The target was a carboxypeptidase regulatory-like domain-containing protein from Blastopirellula, possibly represented here by a single domain.

Target sequence: MLRMTMWSAIALAAIAAIGCGGRTEKIVPVSGTVFVDGEPMKAGVDGFITLAPPSGRPAIGKIDGSTGRFTLTTYEEGDGAVVGTHEVSVTVNAIGRGGNPASLIPEKYQDLSTSGLTAKVDGPTDSLKIELEGPLKTNVKSYDPRALGDDPGF

Starting nanobody, numbered sequentially along the chain: QVKLEESGGGLVQAGRSLRLSCAASEHFFFIPIMGWFRQAPGKERESVAVINLGDGSTSYADSVKGRFTISRDNAKKTLYLQMNSLKPEDTAVYYCAALSPRSPSKYSWGQGTQVTVSS

A model of the two together, with the target as the first chain:
Amino acid sequence: MLRMTMWSAIALAAIAAIGCGGRTEKIVPVSGTVFVDGEPMKAGVDGFITLAPPSGRPAIGKIDGSTGRFTLTTYEEGDGAVVGTHEVSVTVNAIGRGGNPASLIPEKYQDLSTSGLTAKVDGPTDSLKIELEGPLKTNVKSYDPRALGDDPGF
Amino acid sequence: QVKLEESGGGLVQAGRSLRLSCAASEHFFFIPIMGWFRQAPGKERESVAVINLGDGSTSYADSVKGRFTISRDNAKKTLYLQMNSLKPEDTAVYYCAALSPRSPSKYSWGQGTQVTVSS
Repeated sequence: MLRMTMWSAIALAAIAAIGCGGRTEKIVPVSGTVFVDGEPMKAGVDGFITLAPPSGRPAIGKIDGSTGRFTLTTYEEGDGAVVGTHEVSVTVNAIGRGGNPASLIPEKYQDLSTSGLTAKVDGPTDSLKIELEGPLKTNVKSYDPRALGDDPGF
Repeated sequence: QVKLEESGGGLVQAGRSLRLSCAASEHFFFIPIMGWFRQAPGKERESVAVINLGDGSTSYADSVKGRFTISRDNAKKTLYLQMNSLKPEDTAVYYCAALSPRSPSKYSWGQGTQVTVSS
């Protein structure tokens, strides 16, 4: 009788180990908000955020231009990010003169090597905060070649 | 950097149609902005059609409105430019361009494909 109870416990542990042993990284759901000077980044156009772990696949999220909110994806849509500390980059570009990108935030944030931003992921969250210093350029629309004669001001 | 490969250029008579293709090395979820640009001899490169792949919004140069259509196939990671009612002034090298989250400060460019429209 005691031997069958021990085998049931071993089987449960083996199932748990197989589930964990199938991957070397733990991915948890992550969503949050980008802030500029303490306010949600309402850039009026969608941006992108990248969380890059020291090793493994980066997580990428689209930043909603009306709310500043993002949801991260690493492998499957909305699956989040690996647990750990990440380097962070943030991009938000309007279509500028000649169809070229024009950054609405300080350009240093666009590259992992210059951004100076980090984020710690230690479990599922819907309230990750990414804090930038401004300025945020607002009231700038993407350049539309169909609207001839106007310079978008970049 | 995203890698871009254009195809579909060639010599075509005015009034005819041509479709350009641009294959991307990454899924479009990771590419915020793509577009088609062109450069005629002795002129600066100009935007033709640009798409925000996030929300699907597009913009076109006035010279191509109603004749050219930008579109995509997410499964094939391919951007298209349908060029109808071609004119000699559409003669140029056409370039595919993409931003990516990892390199967002400048477009990555394809090698270009020649479109020549004879009268």

All structures and binding effects described here were predicted by computation, and none was measured in an experiment.

## Candidate 1: Y107S

The first substitution replaced Tyr107, in the binder's CDR3, with serine. The tyrosine had formed a hydrogen bond to the backbone of target Gly99 and rested against both that glycine and target Pro101.

The candidate was predicted to bind far worse than the starting design, which remained the baseline. It could not be placed reliably on the target, so there were no new contacts to interpret. Serine keeps a hydroxyl but holds it much closer to the main chain, and probably could neither reach the same partner nor replace the ring's broad surface.

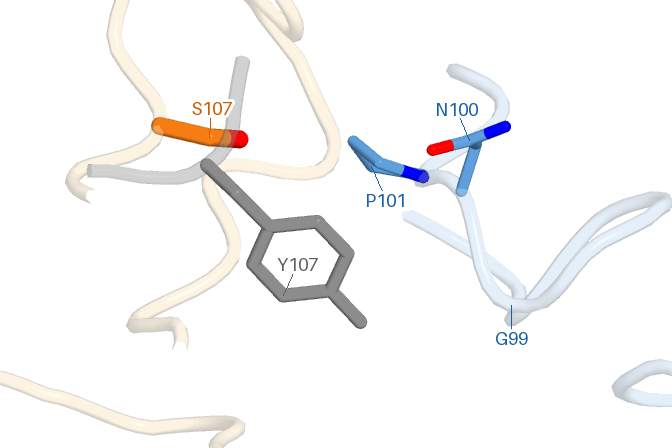
Y107S laid onto the earlier design's pose, with the old side chain in gray, the new one in orange, and target Gly99, Asn100 and Pro101 in blue. Here and below, any dashes link polar atoms that lie close in one sampled model; only those that persist from model to model count as bonds in the text.

## Candidate 2: F29Q

Phe29, in the binder's CDR1, only grazed target Phe48. It was changed to glutamine, which is polar and uncharged.

Predicted affinity was essentially unchanged, and the substitution was not kept. Gln29 brushed target Phe48 and Lys62. Elsewhere, binder Ile33 gained contact with target Pro101, while binder Pro104 lost its backbone hydrogen bond to target Asn93. These changes may have offset one another, and so marginal a phenylalanine probably had little to lose.

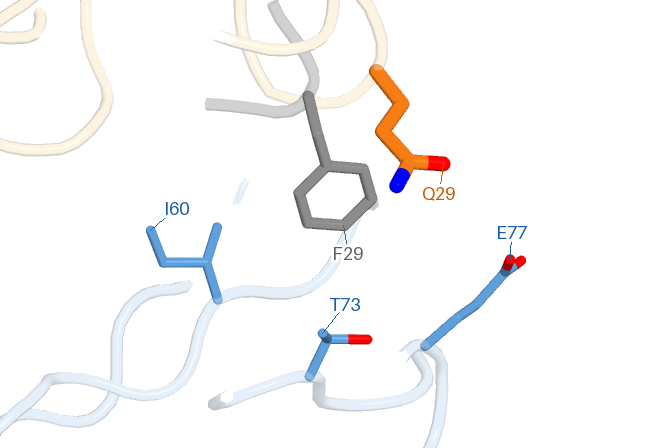
F29Q, shown with target Ile60, Thr73 and Glu77.

## Candidate 3: F29M

The same binder phenylalanine, with its slight contact to target Phe48, next became methionine, a flexible hydrophobic residue.

The score again put the candidate level with the baseline, which stayed in place. Met29 made glancing contacts with target Phe48, Lys62 and Glu77. Since polar and nonpolar replacements fared alike, the position appeared to lie at the rim of the interface, where being near more residues need not mean fitting them closely.

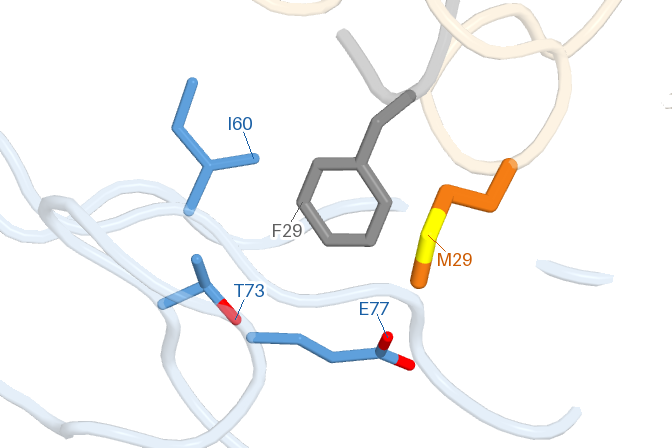
F29M, with target Ile60, Thr73 and Glu77 nearby.

## Candidate 4: Y107G

Glycine took the place of binder Tyr107, removing the side chain that bonded to the backbone of target Gly99 and lay against target Pro101.

Predicted affinity fell steeply, and the candidate was discarded. The modelling gave no dependable binding arrangement. Losing both the ring and its hydroxyl was the likely cause, although the extra backbone freedom of glycine may also have loosened CDR3.

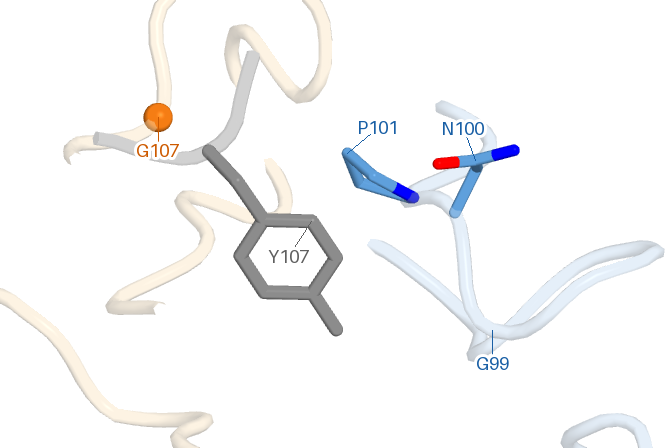
Y107G overlaid on the earlier design's pose, beside target Gly99, Asn100 and Pro101.

## Candidate 5: Y107H

Histidine, another aromatic residue capable of hydrogen bonding, was tried in place of binder Tyr107 and its contacts with target Gly99 and Pro101.

This candidate was far inferior by the score, so the tyrosine stayed. Its position on the target was again uncertain. Histidine is shorter and more polar than tyrosine, suggesting that the site needed a particular combination of reach and flat surface. These substitutions did not separate the value of the hydrogen bond from that of the ring.

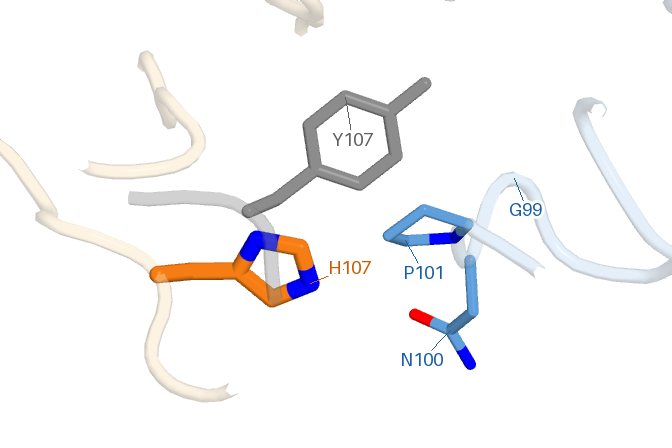
The H107 side chain of Y107H, with target Gly99, Asn100 and Pro101.

## Candidate 6: I33L

Ile33, in the binder's CDR1, sat against target Ile95. Changing it to leucine preserved its size and hydrophobicity while moving the branch point one carbon farther from the backbone.

The candidate was predicted to bind better and became the baseline. Leu33 kept the contact with target Ile95 and also reached target Pro101. Its shape probably fitted better between these two nonpolar residues, an example of how packing can be refined without adding any atoms.

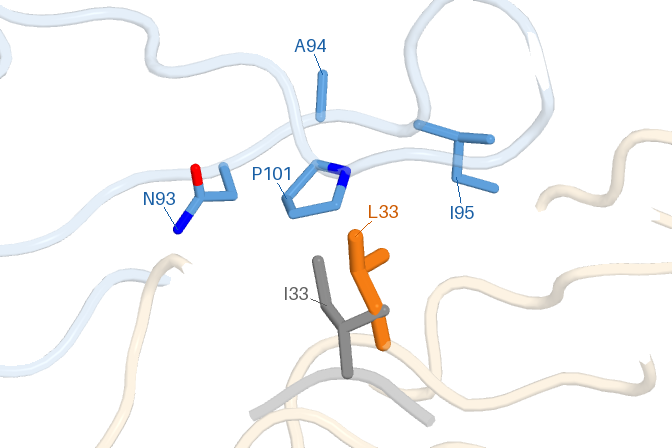
I33L, shown with target Asn93, Ala94, Ile95 and Pro101.

## Candidate 7: L53F

Leu53, in the binder's CDR2, had no consistent contact with the target. It was replaced by the larger, aromatic phenylalanine.

Predicted affinity rose sharply, and this candidate, carrying both I33L and L53F, became the baseline. Phe53 had no persistent target contact either, but the binder settled into a shifted pose. Binder Asn52 now formed a hydrogen bond to the backbone of target Asn93 and leaned on target Ile95, while binder Gly54 made a backbone-to-backbone hydrogen bond with target Asp46. In exchange, target Asn93 lost its contact with binder Leu99 and its hydrogen bond to the backbone of binder Pro104.

The benefit therefore seemed indirect. The ring may have supported a CDR2 shape that presented its neighbors more favorably, though the contacts did not reveal how.

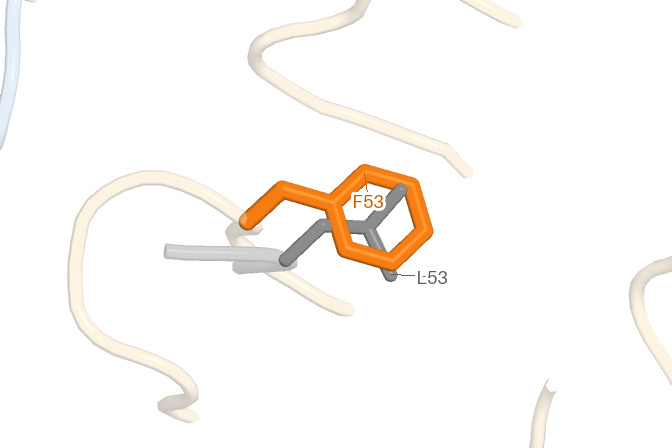
L53F, with no target residue close enough to be drawn.

## Candidate 8: F29E

In the new baseline, binder Phe29 lay against target Lys62. This substitution put a negatively charged glutamate there.

The candidate was predicted to bind worse and was set aside. Glu29 only skimmed target Phe48 and Lys62, with no salt bridge to the lysine. Binder His27 gained contact with target Ile60, and binder Phe30 with target Phe48 and Gly61, but binder Pro101 lost its contact with target Phe48.

A nearby opposite charge evidently did not guarantee a useful pairing, and the lost packing may have outweighed the gains. Because glutamine and methionine had been tested on an earlier baseline, charge alone could not be blamed.

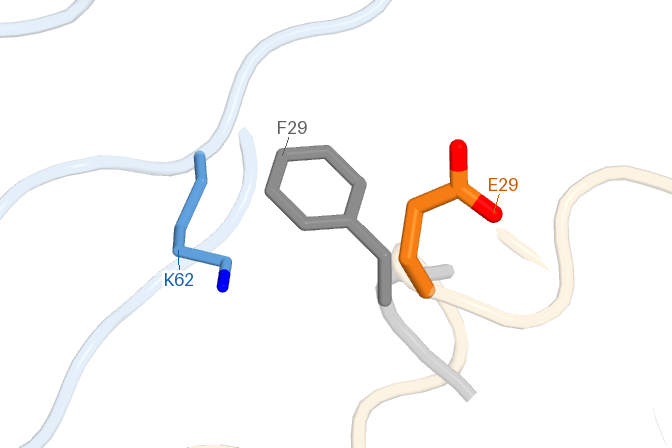
F29E, shown with target Lys62.

## Candidate 9: S59T

Ser59, in the binder's CDR2, touched target Ile95. Threonine retained its hydroxyl and added a methyl group.

There was no appreciable change in predicted affinity, and the baseline kept its serine. Thr59 contacted the same isoleucine and gained no other partner. The extra methyl apparently had room but little to contribute.

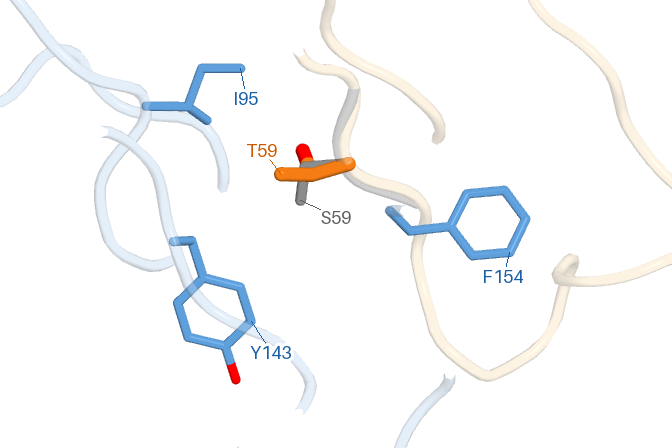
S59T, with the old binder laid onto the new pose and target Ile95, Tyr143 and Phe154 drawn.

## Candidate 10: L33A

Binder Leu33, which spanned target Ile95 and Pro101, was shortened to alanine.

Predicted affinity fell, so leucine was retained. Ala33 still touched target Ile95 but no longer reached target Pro101, and the pose shifted. Binder Phe37 lost contact with target Gly99, binder Ser59 left target Ile95, and binder Asn52 lost its hydrogen bond to the backbone of target Asn93. The bond from the backbone of binder Pro104 to that asparagine returned.

Together with I33L, this suggested that position 33 needed enough hydrophobic bulk, in a suitable shape, to span both target residues and steady the surrounding contacts.

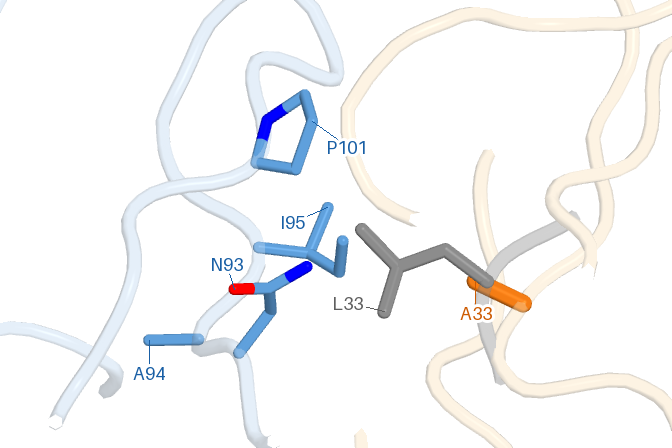
L33A, beside target Asn93, Ala94, Ile95 and Pro101.

## Candidate 11: G54S

Gly54, in the binder's CDR2, made the backbone-to-backbone hydrogen bond with target Asp46. Serine introduced a small polar side chain at this point.

By the score, the candidate was inferior, and it was not carried forward. Ser54 touched target Asp46 and formed a hydrogen bond to its backbone, but the original pairing of backbones was gone and the pose moved. Binder Leu99 and Pro104 recovered their earlier interactions with target Asn93, while binder Ser59 lost contact with target Ile95.

The interface had thus partly reverted to its arrangement before L53F. Glycine probably permitted a close approach or a loop conformation that even a small side chain disturbed.

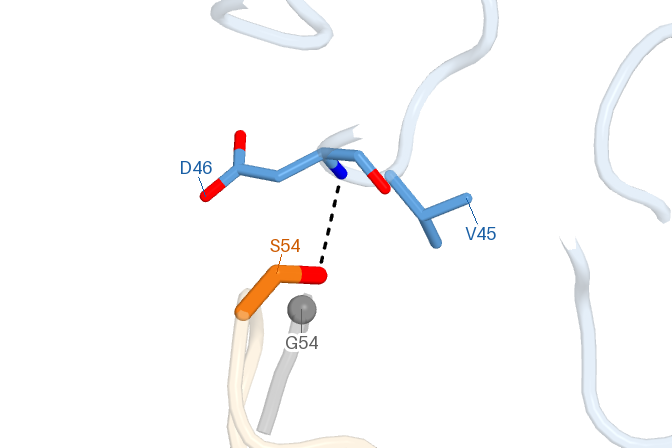
G54S, shown with target Val45 and Asp46.

## Candidate 12: K106E

Lys106, in the binder's CDR3, made no lasting contact with the target. Substitution with glutamate reversed its charge.

The candidate was predicted to bind about as well as the baseline and was not adopted. Glu106 likewise found no regular partner. The side chain probably faced solvent, which would explain how it could be so tolerant while sitting next to the sensitive binder Tyr107.

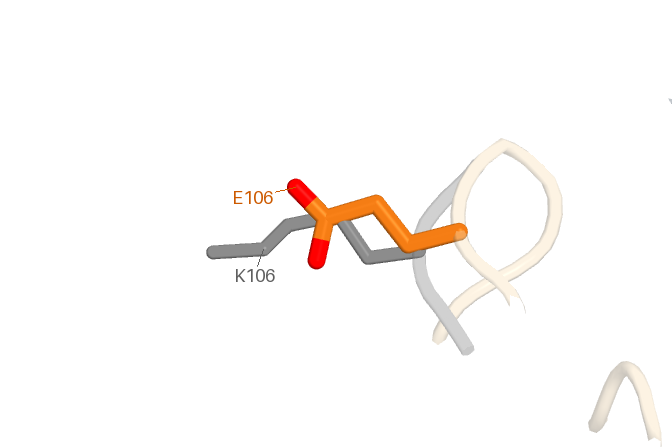
K106E, with no target residue near enough to appear.

## Candidate 13: P104Q

Pro104, in the binder's CDR3, nestled against target Thr91, in a strand, and Gln110, in a helix. It was exchanged for glutamine.

A large drop in predicted affinity followed, and the baseline stood. The pose shifted, with Gln104 making only faint contact with target Gln110 and Asp111 and losing Thr91. Proline offers a compact nonpolar surface and restricts the backbone, so a long, flexible, polar replacement may have cost both the local fit and the shape of the loop.

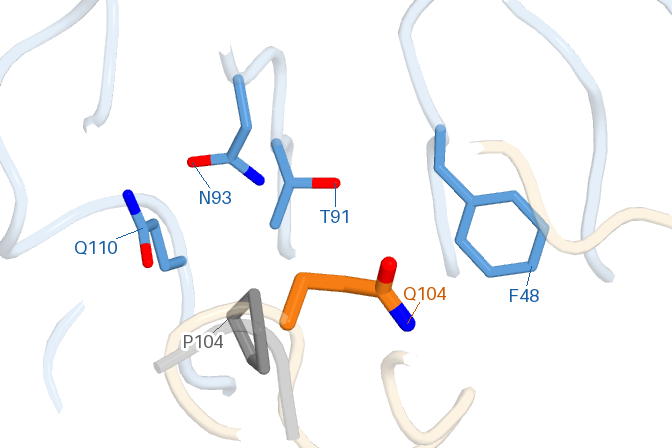
P104Q, among target Phe48, Thr91, Asn93 and Gln110.

## Candidate 14: Y107S

Serine was tested at binder position 107 again, now alongside Leu33 and Phe53. In this baseline, Tyr107 still bonded to the backbone of target Gly99 and rested on target Pro101.

Once more the candidate was predicted to bind far worse and was dropped. No trustworthy model of the complex emerged. The gains in CDR1 and CDR2 apparently could not make up for the tyrosine, supporting its role as an anchor in both poses.

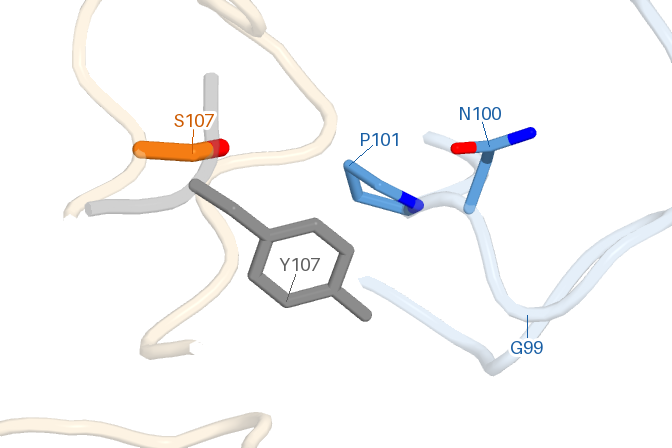
Y107S superimposed on the earlier design's pose, with target Gly99, Asn100 and Pro101.

## Candidate 15: G54V

Binder Gly54, whose backbone paired with that of target Asp46, was changed to valine, a hydrophobic residue that branches close to the main chain.

The score rated this candidate far inferior, and glycine was kept. Its placement on the target was too uncertain to assign contacts. The progression from glycine through serine to valine was consistent with a position that had little room or needed a backbone geometry that glycine adopts most easily.

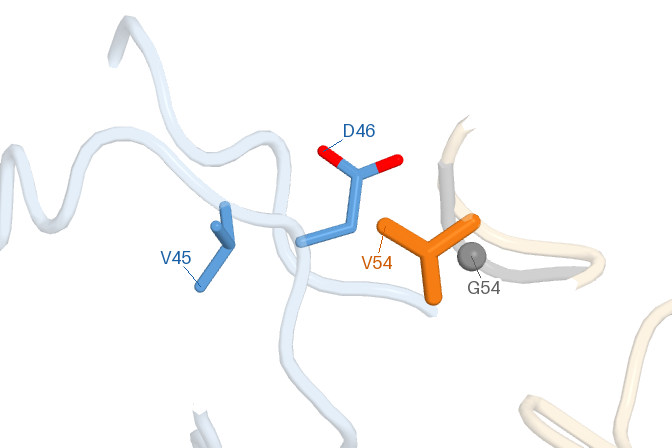
G54V, next to target Val45 and Asp46.

## What the predictions favored

The best design was candidate 7, which combined I33L and L53F. It was predicted to bind far better than the starting nanobody, and its interface was modelled with confidence.

Final sequence: QVKLEESGGGLVQAGRSLRLSCAASEHFFFIPLMGWFRQAPGKERESVAVINFGDGSTSYADSVKGRFTISRDNAKKTLYLQMNSLKPEDTAVYYCAALSPRSPSKYSWGQGTQVTVSS

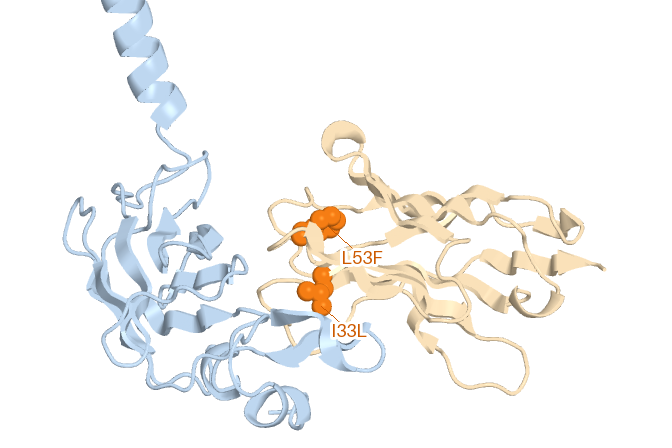
The whole final complex, with the target in pale blue, the binder in pale orange and the side chains that differ from the start as orange spheres.

The predictions favored a binder that covered the target's strand residues from Asn93 to Pro101 with fitted nonpolar surfaces and hydrogen bonds to the backbone. Binder position 107 called for tyrosine, reaching target Gly99 and Pro101, and position 33 did best with leucine, bridging target Ile95 and Pro101. In CDR2, the preferred arrangement had phenylalanine at 53, apparently acting indirectly, with Asn52 bonded to target Asn93 and glycine at 54 paired with target Asp46. Proline was favored at binder position 104, against target Thr91 and Gln110. Binder Pro32 and Pro101 also covered target Phe48, although neither was varied.

The changes to avoid, according to the predictions, were smaller residues at binder positions 107 and 33, a side chain at 54, a flexible polar residue in place of Pro104, and glutamate at 29. Threonine at 59, a charge reversal at 106 and, in the starting design, glutamine or methionine at 29 were tolerated but brought no predicted gain.